# Designing a minibinder for a CRISPR-associated protein from Thiothrix

Target sequence: MARKPKSRSDTRRKKQAQQPTGKTVLIVCEGTKTELNYFKEIRKSYDLQAVHAVEVTAGGAGSNAANILHDAKNRYNRSKDNGNAFDHVFCVFDRDDDKGANVSFQPTIDNINKLKDFEAIYSIPSFEFWLLLHFSYTRQCFANPKQLLTCLQKEYPTYQKNQQGLFQSLQENLDAALQNAARCEQEATQCGEPNPSTKVHELVNFLRELRTYK

Starting binder: MAKLSKAAKKRKALVAKIQAKRDKIYAALAKIEYHLDNQYFAHRQIMKATGGKNKYSKRQMKKLYKKINKVLGMLRALDSSEFDRALDELENAA

Backbone model:
């Protein structure tokens, strides 16, 4: 007689595991290690895992925005099935201006906006625009990520893709980047031209605010 | 800037090799977790279609969730501050 001896006790402990001060956060990044390494570094630098549960993961190689949302939904539903629904889900991706790769960008944002507790954290043309805003402000339209990278390398000559320690290296410039990104998003909305812009500052601010729940 | 000794160049090269291997292991574990999650989701669809009554799929979801959590723990260990400090100590052992 092999029976399941203690499901009631286990269920009660899972439901009581959430504390009023701790947040459960999922961050799913599009296919390069740059964003993944950056947000993992923030999680470590702010010591967020001491009180919170912050999961940072990458989509599969060659992921597009729709695949990022698909992965995020699966991870959300899996955790919810087991009594640990995420409080916040952030989908991080670029608007690749290659015509074929861009088909899923806006429909994915629209779908994210219909979901409770899901947020789209996108950059136009790419994450490197968030990095550039640490050094200067611009409304220059960038035709592609390569043009943007050239501009970034003029300001940050030692920058390498997938660089570790990027958040710490740019920490002195963080407040400027946050202000520049918010200004850029506002101006992009006002003029109707989203290139360039980024929402990464919203996620960085969210993570900074998690430090105050200690 | 002081020139690196032969010993310092060897330590820097060793750190770079360990970091590259860590990246490869991380990518492999992330791929394993992705496939385990796909299996979990396939069983979840079976449960949804059967109104929650497929005993085998329910059992598989429980087993897969435990495996997924073990893999996620391994991924977190590869990103730990302790691992970073060990690499820093190796690089700066002069």

The structures and binding effects described here are inferred by computation, not observed in experiments.

## The binder's helices and the target's charged surface

What happens when the starting binder takes Y40D, M61K and S81Y?

It becomes far less likely to bind, by the model, and the changes are dropped. The binder's Tyr40, in helix 1, rests against target Arg78 and hydrogen-bonds to target Asp81 and Asn82. Aspartate lacks the ring and may repel Asp81. Binder Met61 and Ser81 only graze the target, but with no reliable pose for the variant, the cause is uncertain.

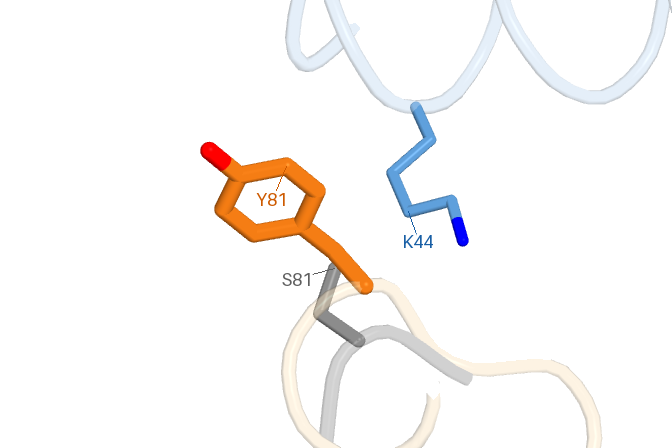
S81Y near target Lys44, laid onto the earlier pose, with the old side chain gray, the new one orange and the target blue. Each close-up shows one of several predicted models, with close polar atoms joined by dashes; only those that persist from model to model count as bonds in the text.

How do D23W, D37W and Y65S fare?

The model finds binding far less likely and cannot place this variant confidently. The tryptophans cannot keep the salt bridges from binder Asp23 to target Lys33 and from binder Asp37 to target Arg78. In helix 2, serine removes the Tyr65 ring that lies against target Arg78 and Asn82.

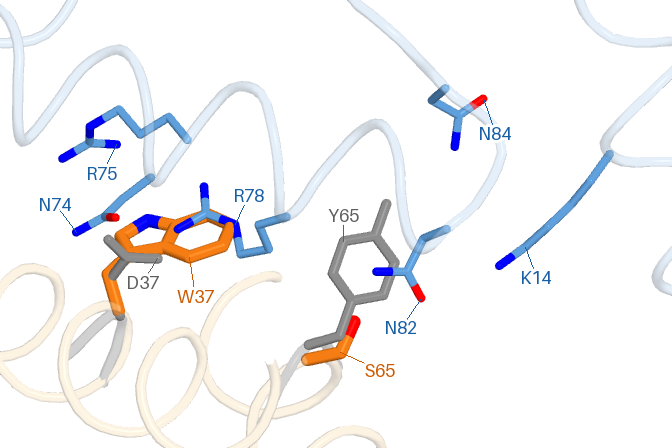
D37W and Y65S on the earlier pose, near target Arg75, Arg78 and Asn82.

What about R44D with D84N?

Predicted binding is far less likely, with no dependable pose. The binder's Arg44 lies against target Asn77 and pairs with target Asp81, so reversing its charge probably turns attraction into repulsion. In helix 3, D84N neutralizes the partner of target Lys44.

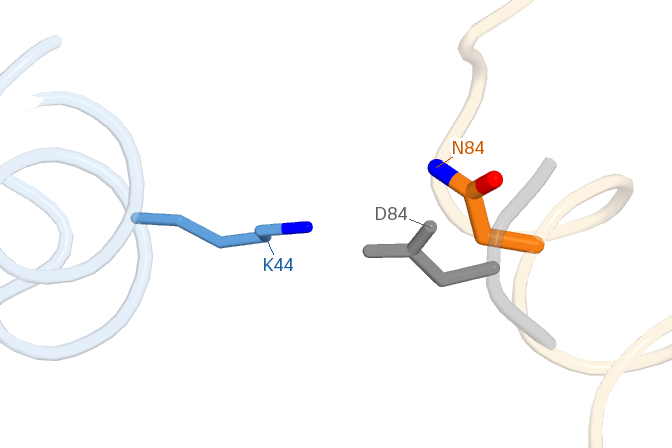
D84N beside target Lys44, overlaid on the earlier pose.

Where do E33D, D37R and S80Q lead?

They give a variant far less likely to bind, by the model, and its placement is uncertain. Binder Glu33 originally bridges to target Arg75 and Arg78, which a shorter aspartate may struggle to reach. D37R puts a positive charge where an acid pairs with Arg78. The binder's loop residue Ser80 only brushes target Lys44.

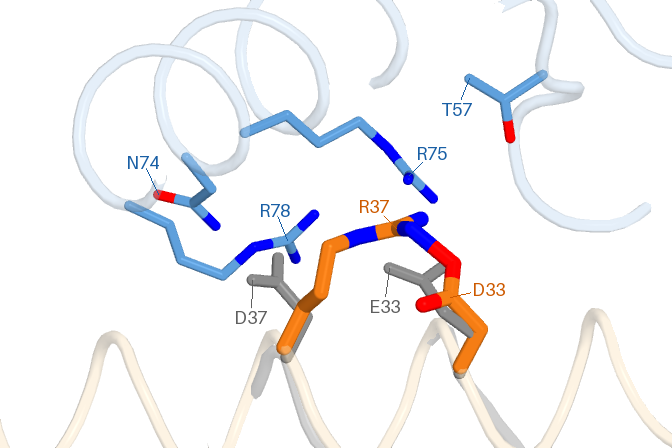
D37R and E33D on the earlier pose, with target Arg75 and Arg78.

What comes of R22I, D37V and L72S?

By the model, binding is far less likely, and no trustworthy pose emerges. Valine gives up the salt bridge to target Arg78. Binder Arg22 and Leu72 have only marginal target contacts, although replacing leucine with serine could also destabilize helix 2.

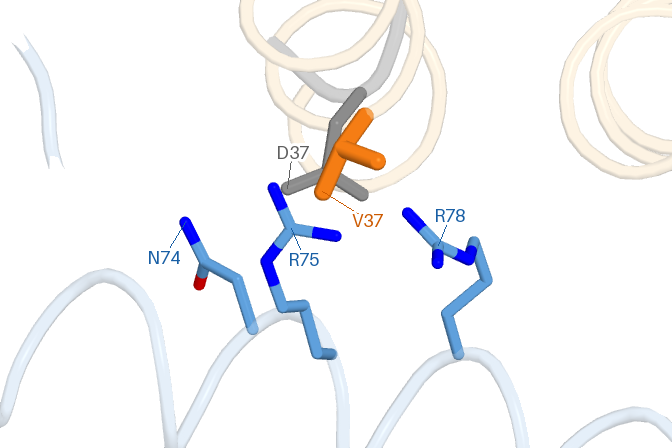
D37V on the earlier pose, near target Asn74, Arg75 and Arg78.

How does the binder respond to Y26L, Y40Q and R44Y?

It is far less likely to bind, according to the model, which settles on no clear pose. Binder position 40 loses the ring that meets target Arg78, and position 44 loses the charge that complements target Asp81. Either may matter more than Tyr26's faint contacts, though the effects cannot be separated.

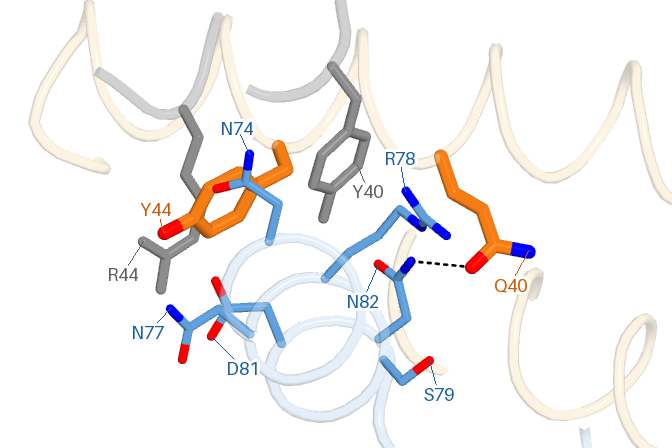
R44Y and Y40Q with target Asn77, Arg78, Asp81 and Asn82.

What do two prolines, D23P and Y65P, do?

They make binding far less likely in the model, so the starting binder remains the best design so far. Binder Pro23 loses the bridge to target Lys33 and finds no lasting replacement, while Pro65 touches target Asn82 but no longer Arg78. Proline lacks a backbone amide hydrogen and may also distort both helices.

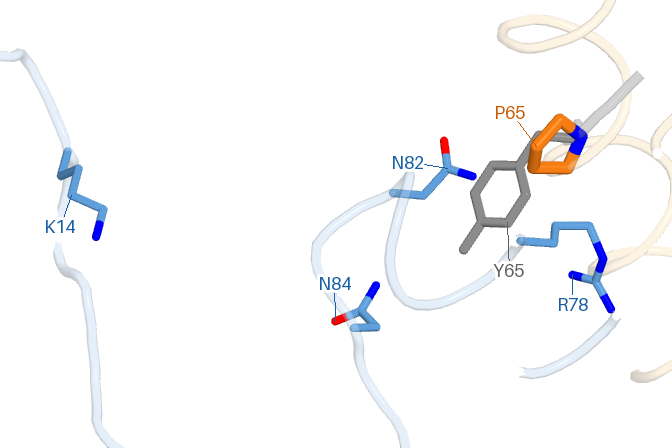
Y65P near target Arg78 and Asn82.

## Around the target's Asn74, Arg75 and Arg78

What follows from D23E, F41D and Y65H?

This variant is more likely to bind, by the model, and becomes the best design so far. Where binder Tyr65 simply rests against target Arg78 and Asn82, His65 hydrogen-bonds to both, which may suit these polar partners. Binder Glu23 trades the bridge to target Lys33 for a hydrogen bond to target Gln164, and Asp41 keeps phenylalanine's contact with target Asn74. Elsewhere, binder Asp37 gains a bridge to target Arg75, while Glu33 loses its bridge to Arg78.

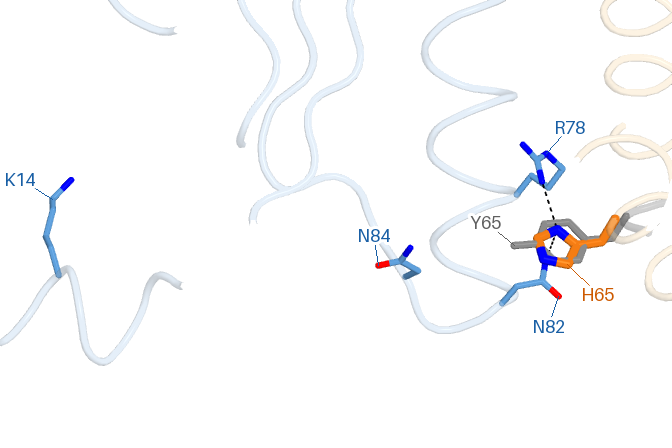
Y65H beside target Arg78 and Asn82.

What if D41N, L75K and S81D are added?

The model rates binding less likely, so none is kept. Binder Asn41 still meets target Asn74, and the binder's new Asp81 pairs with target Lys44. Binder Lys75, replacing a leucine with no stable contact, hydrogen-bonds to target Thr57 but sits near target Arg75. That repulsion may help explain why the pose shifts and binder Asp37 loses its hold on Arg75.

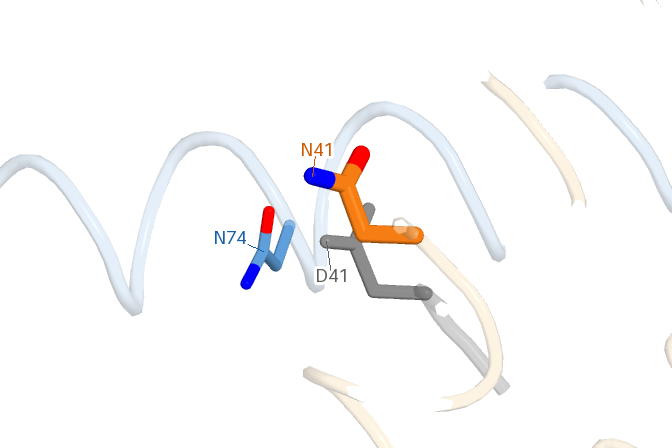
D41N next to target Asn74.

How do A27M, D37L and H65N compare?

Together they make binding more likely, by the model, and all are carried forward. Binder Leu37 gives up salt bridges to target Arg75 and Arg78 but nestles against both, plausibly because arginine has a hydrocarbon stem beneath its charged tip. Binder Met27 reaches target Ala58, where alanine has no lasting contact, and Asn65 preserves histidine's hydrogen bonds. Binder Asn38 gains hydrogen bonds to target His70 and Asn74, while Tyr40 loses its bond to target Asn82.

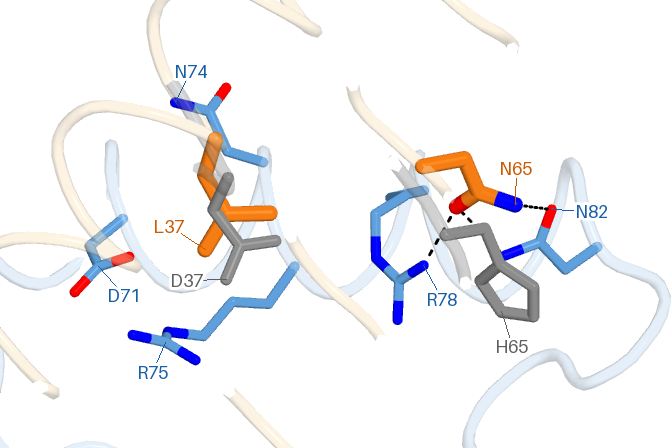
D37L and H65N with target Arg75, Arg78 and Asn82.

What is the effect of L37V, L72M and D79Y?

Binding becomes less likely in the model, and the changes are set aside. At binder position 79, in helix 2, tyrosine still touches target Lys40 but loses aspartate's salt bridges to it and to target Arg43, a likely cost. Binder Val37 meets target Asn74 and Arg75 but leaves Arg78, while binder Met72, like leucine, hardly engages the target.

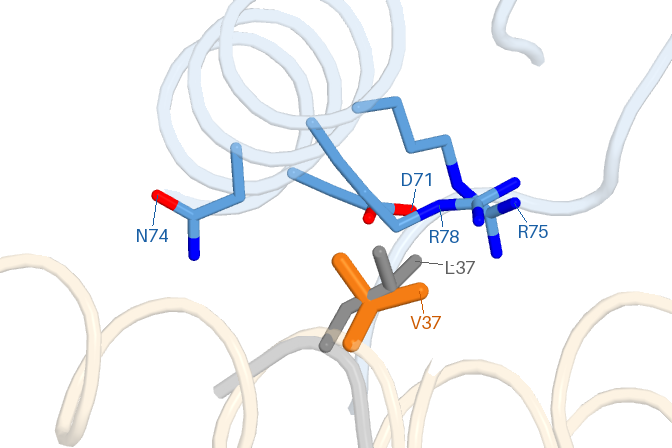
L37V among target Asp71, Asn74, Arg75 and Arg78.

And N65Y together with L72K?

This pair leaves the binder less likely to bind, by the model, and is not kept. Tyrosine at binder position 65 replaces the hydrogen bonds to target Arg78 and Asn82 with packing alone. Binder Lys72 gains a bridge to target Glu55 but brings positive charge close to Arg78, which leucine only skims. Either drawback could outweigh the new bridge.

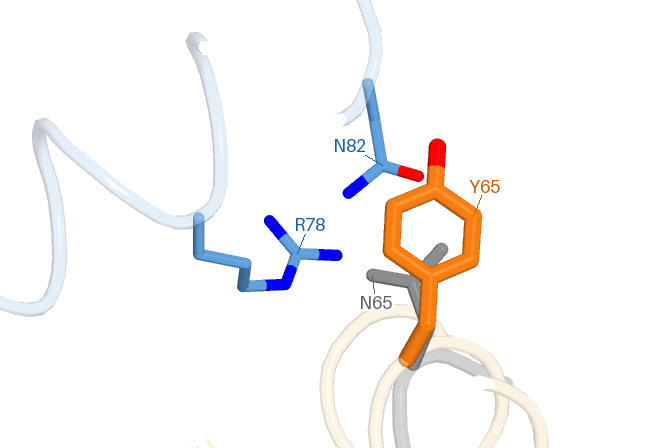
N65Y with target Arg78 and Asn82.

What happens with L37I and L72E?

The model judges this variant more likely to bind, making it the best design so far. Binder Glu72 turns a glancing contact with target Arg78 into a salt bridge. Binder Ile37 leaves Arg78 and lies against target Asn74 and Arg75, while binder Met27 moves from target Ala58 to Lys33. Valine has the same partners as isoleucine in a less favored variant, so the new bridge is a plausible explanation, though neither change is tested alone.

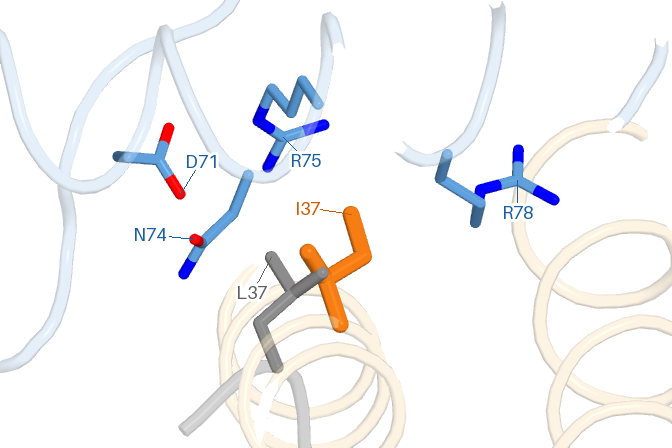
L37I near target Asn74, Arg75 and Arg78.

## Helix 1 and the target's Asp81

How do E23Q, R44N and I68Q turn out?

Binding is far less likely, by the model, with no reliable pose, and the changes are discarded. Asparagine at binder position 44 is short and neutral, so it cannot reproduce arginine's bridge to target Asp81. The other changes may disturb binder Glu23's hydrogen bond to target Gln164 and binder Ile68's nonpolar contact with target Arg78.

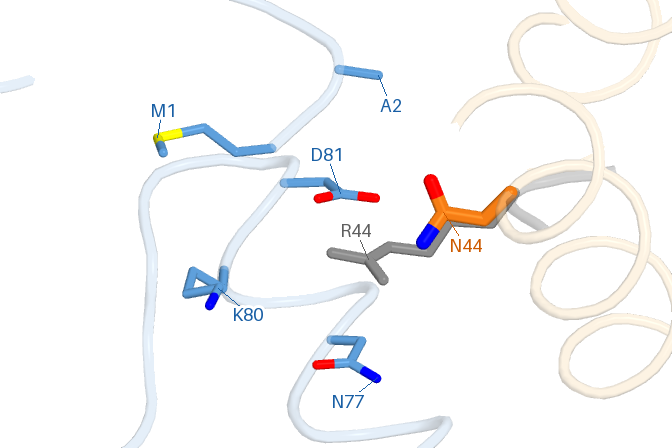
R44N on the earlier pose, near target Asn77, Lys80 and Asp81.

What do E33Q and Y40H bring?

The variant is less likely to bind in the model, so the best design so far stands. Binder Gln33 reduces the salt bridge with target Arg75 to a hydrogen bond. Binder His40 stays against target Arg78 but loses tyrosine's hydrogen bond to target Asp81, perhaps because it is shorter. The bridge from binder Glu72 to Arg78 also disappears.

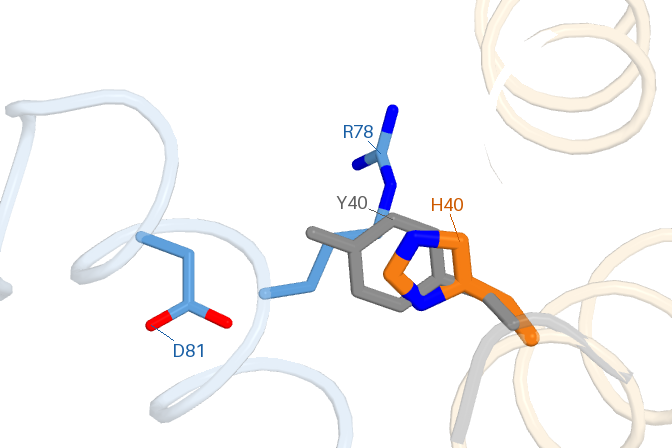
Y40H beside target Arg78 and Asp81.

## The interface as a whole

The best design overall carries D23E, A27M, D37I, F41D, Y65N and L72E. By the model, it is far more likely to bind than the starting binder, and its interface is predicted with confidence.

Final binder: MAKLSKAAKKRKALVAKIQAKREKIYMALAKIEYHLINQYDAHRQIMKATGGKNKYSKRQMKKLNKKINKVEGMLRALDSSEFDRALDELENAA

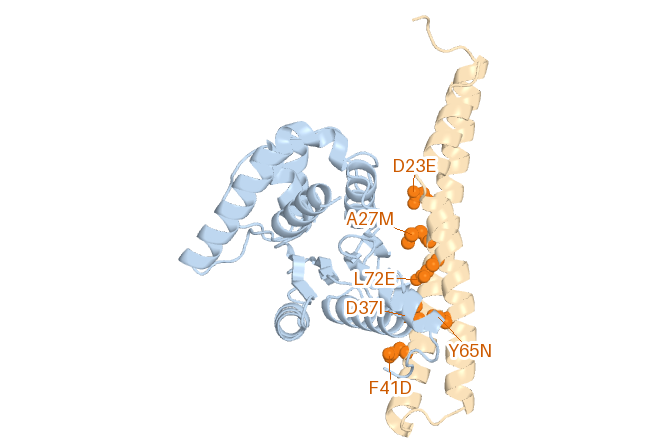
The final complex, with the target pale blue, the binder pale orange and side chains that differ from the start as orange spheres.

What does this target want from a binder?

The predictions favor surrounding target Arg78 with mixed chemistry: packing from binder Tyr40 and Ile68, hydrogen bonds from Asn65 and Asn69, and negative charge from Glu72. Histidine also serves at binder position 65, and leucine or isoleucine suits position 37, against target Arg75. Farther out, the favored designs match charges, with binder Arg44 facing target Asp81, binder Glu33 facing target Arg75, and binder Asp79 and Asp84 facing the target's patch of Lys40, Arg43 and Lys44.

The predictions disfavor replacing binder Tyr40 or Arg44, removing those outer acids, putting prolines in the helices, or adding positive charge near target Arg75 and Arg78. Because every variant combines several changes, each of these preferences remains an inference.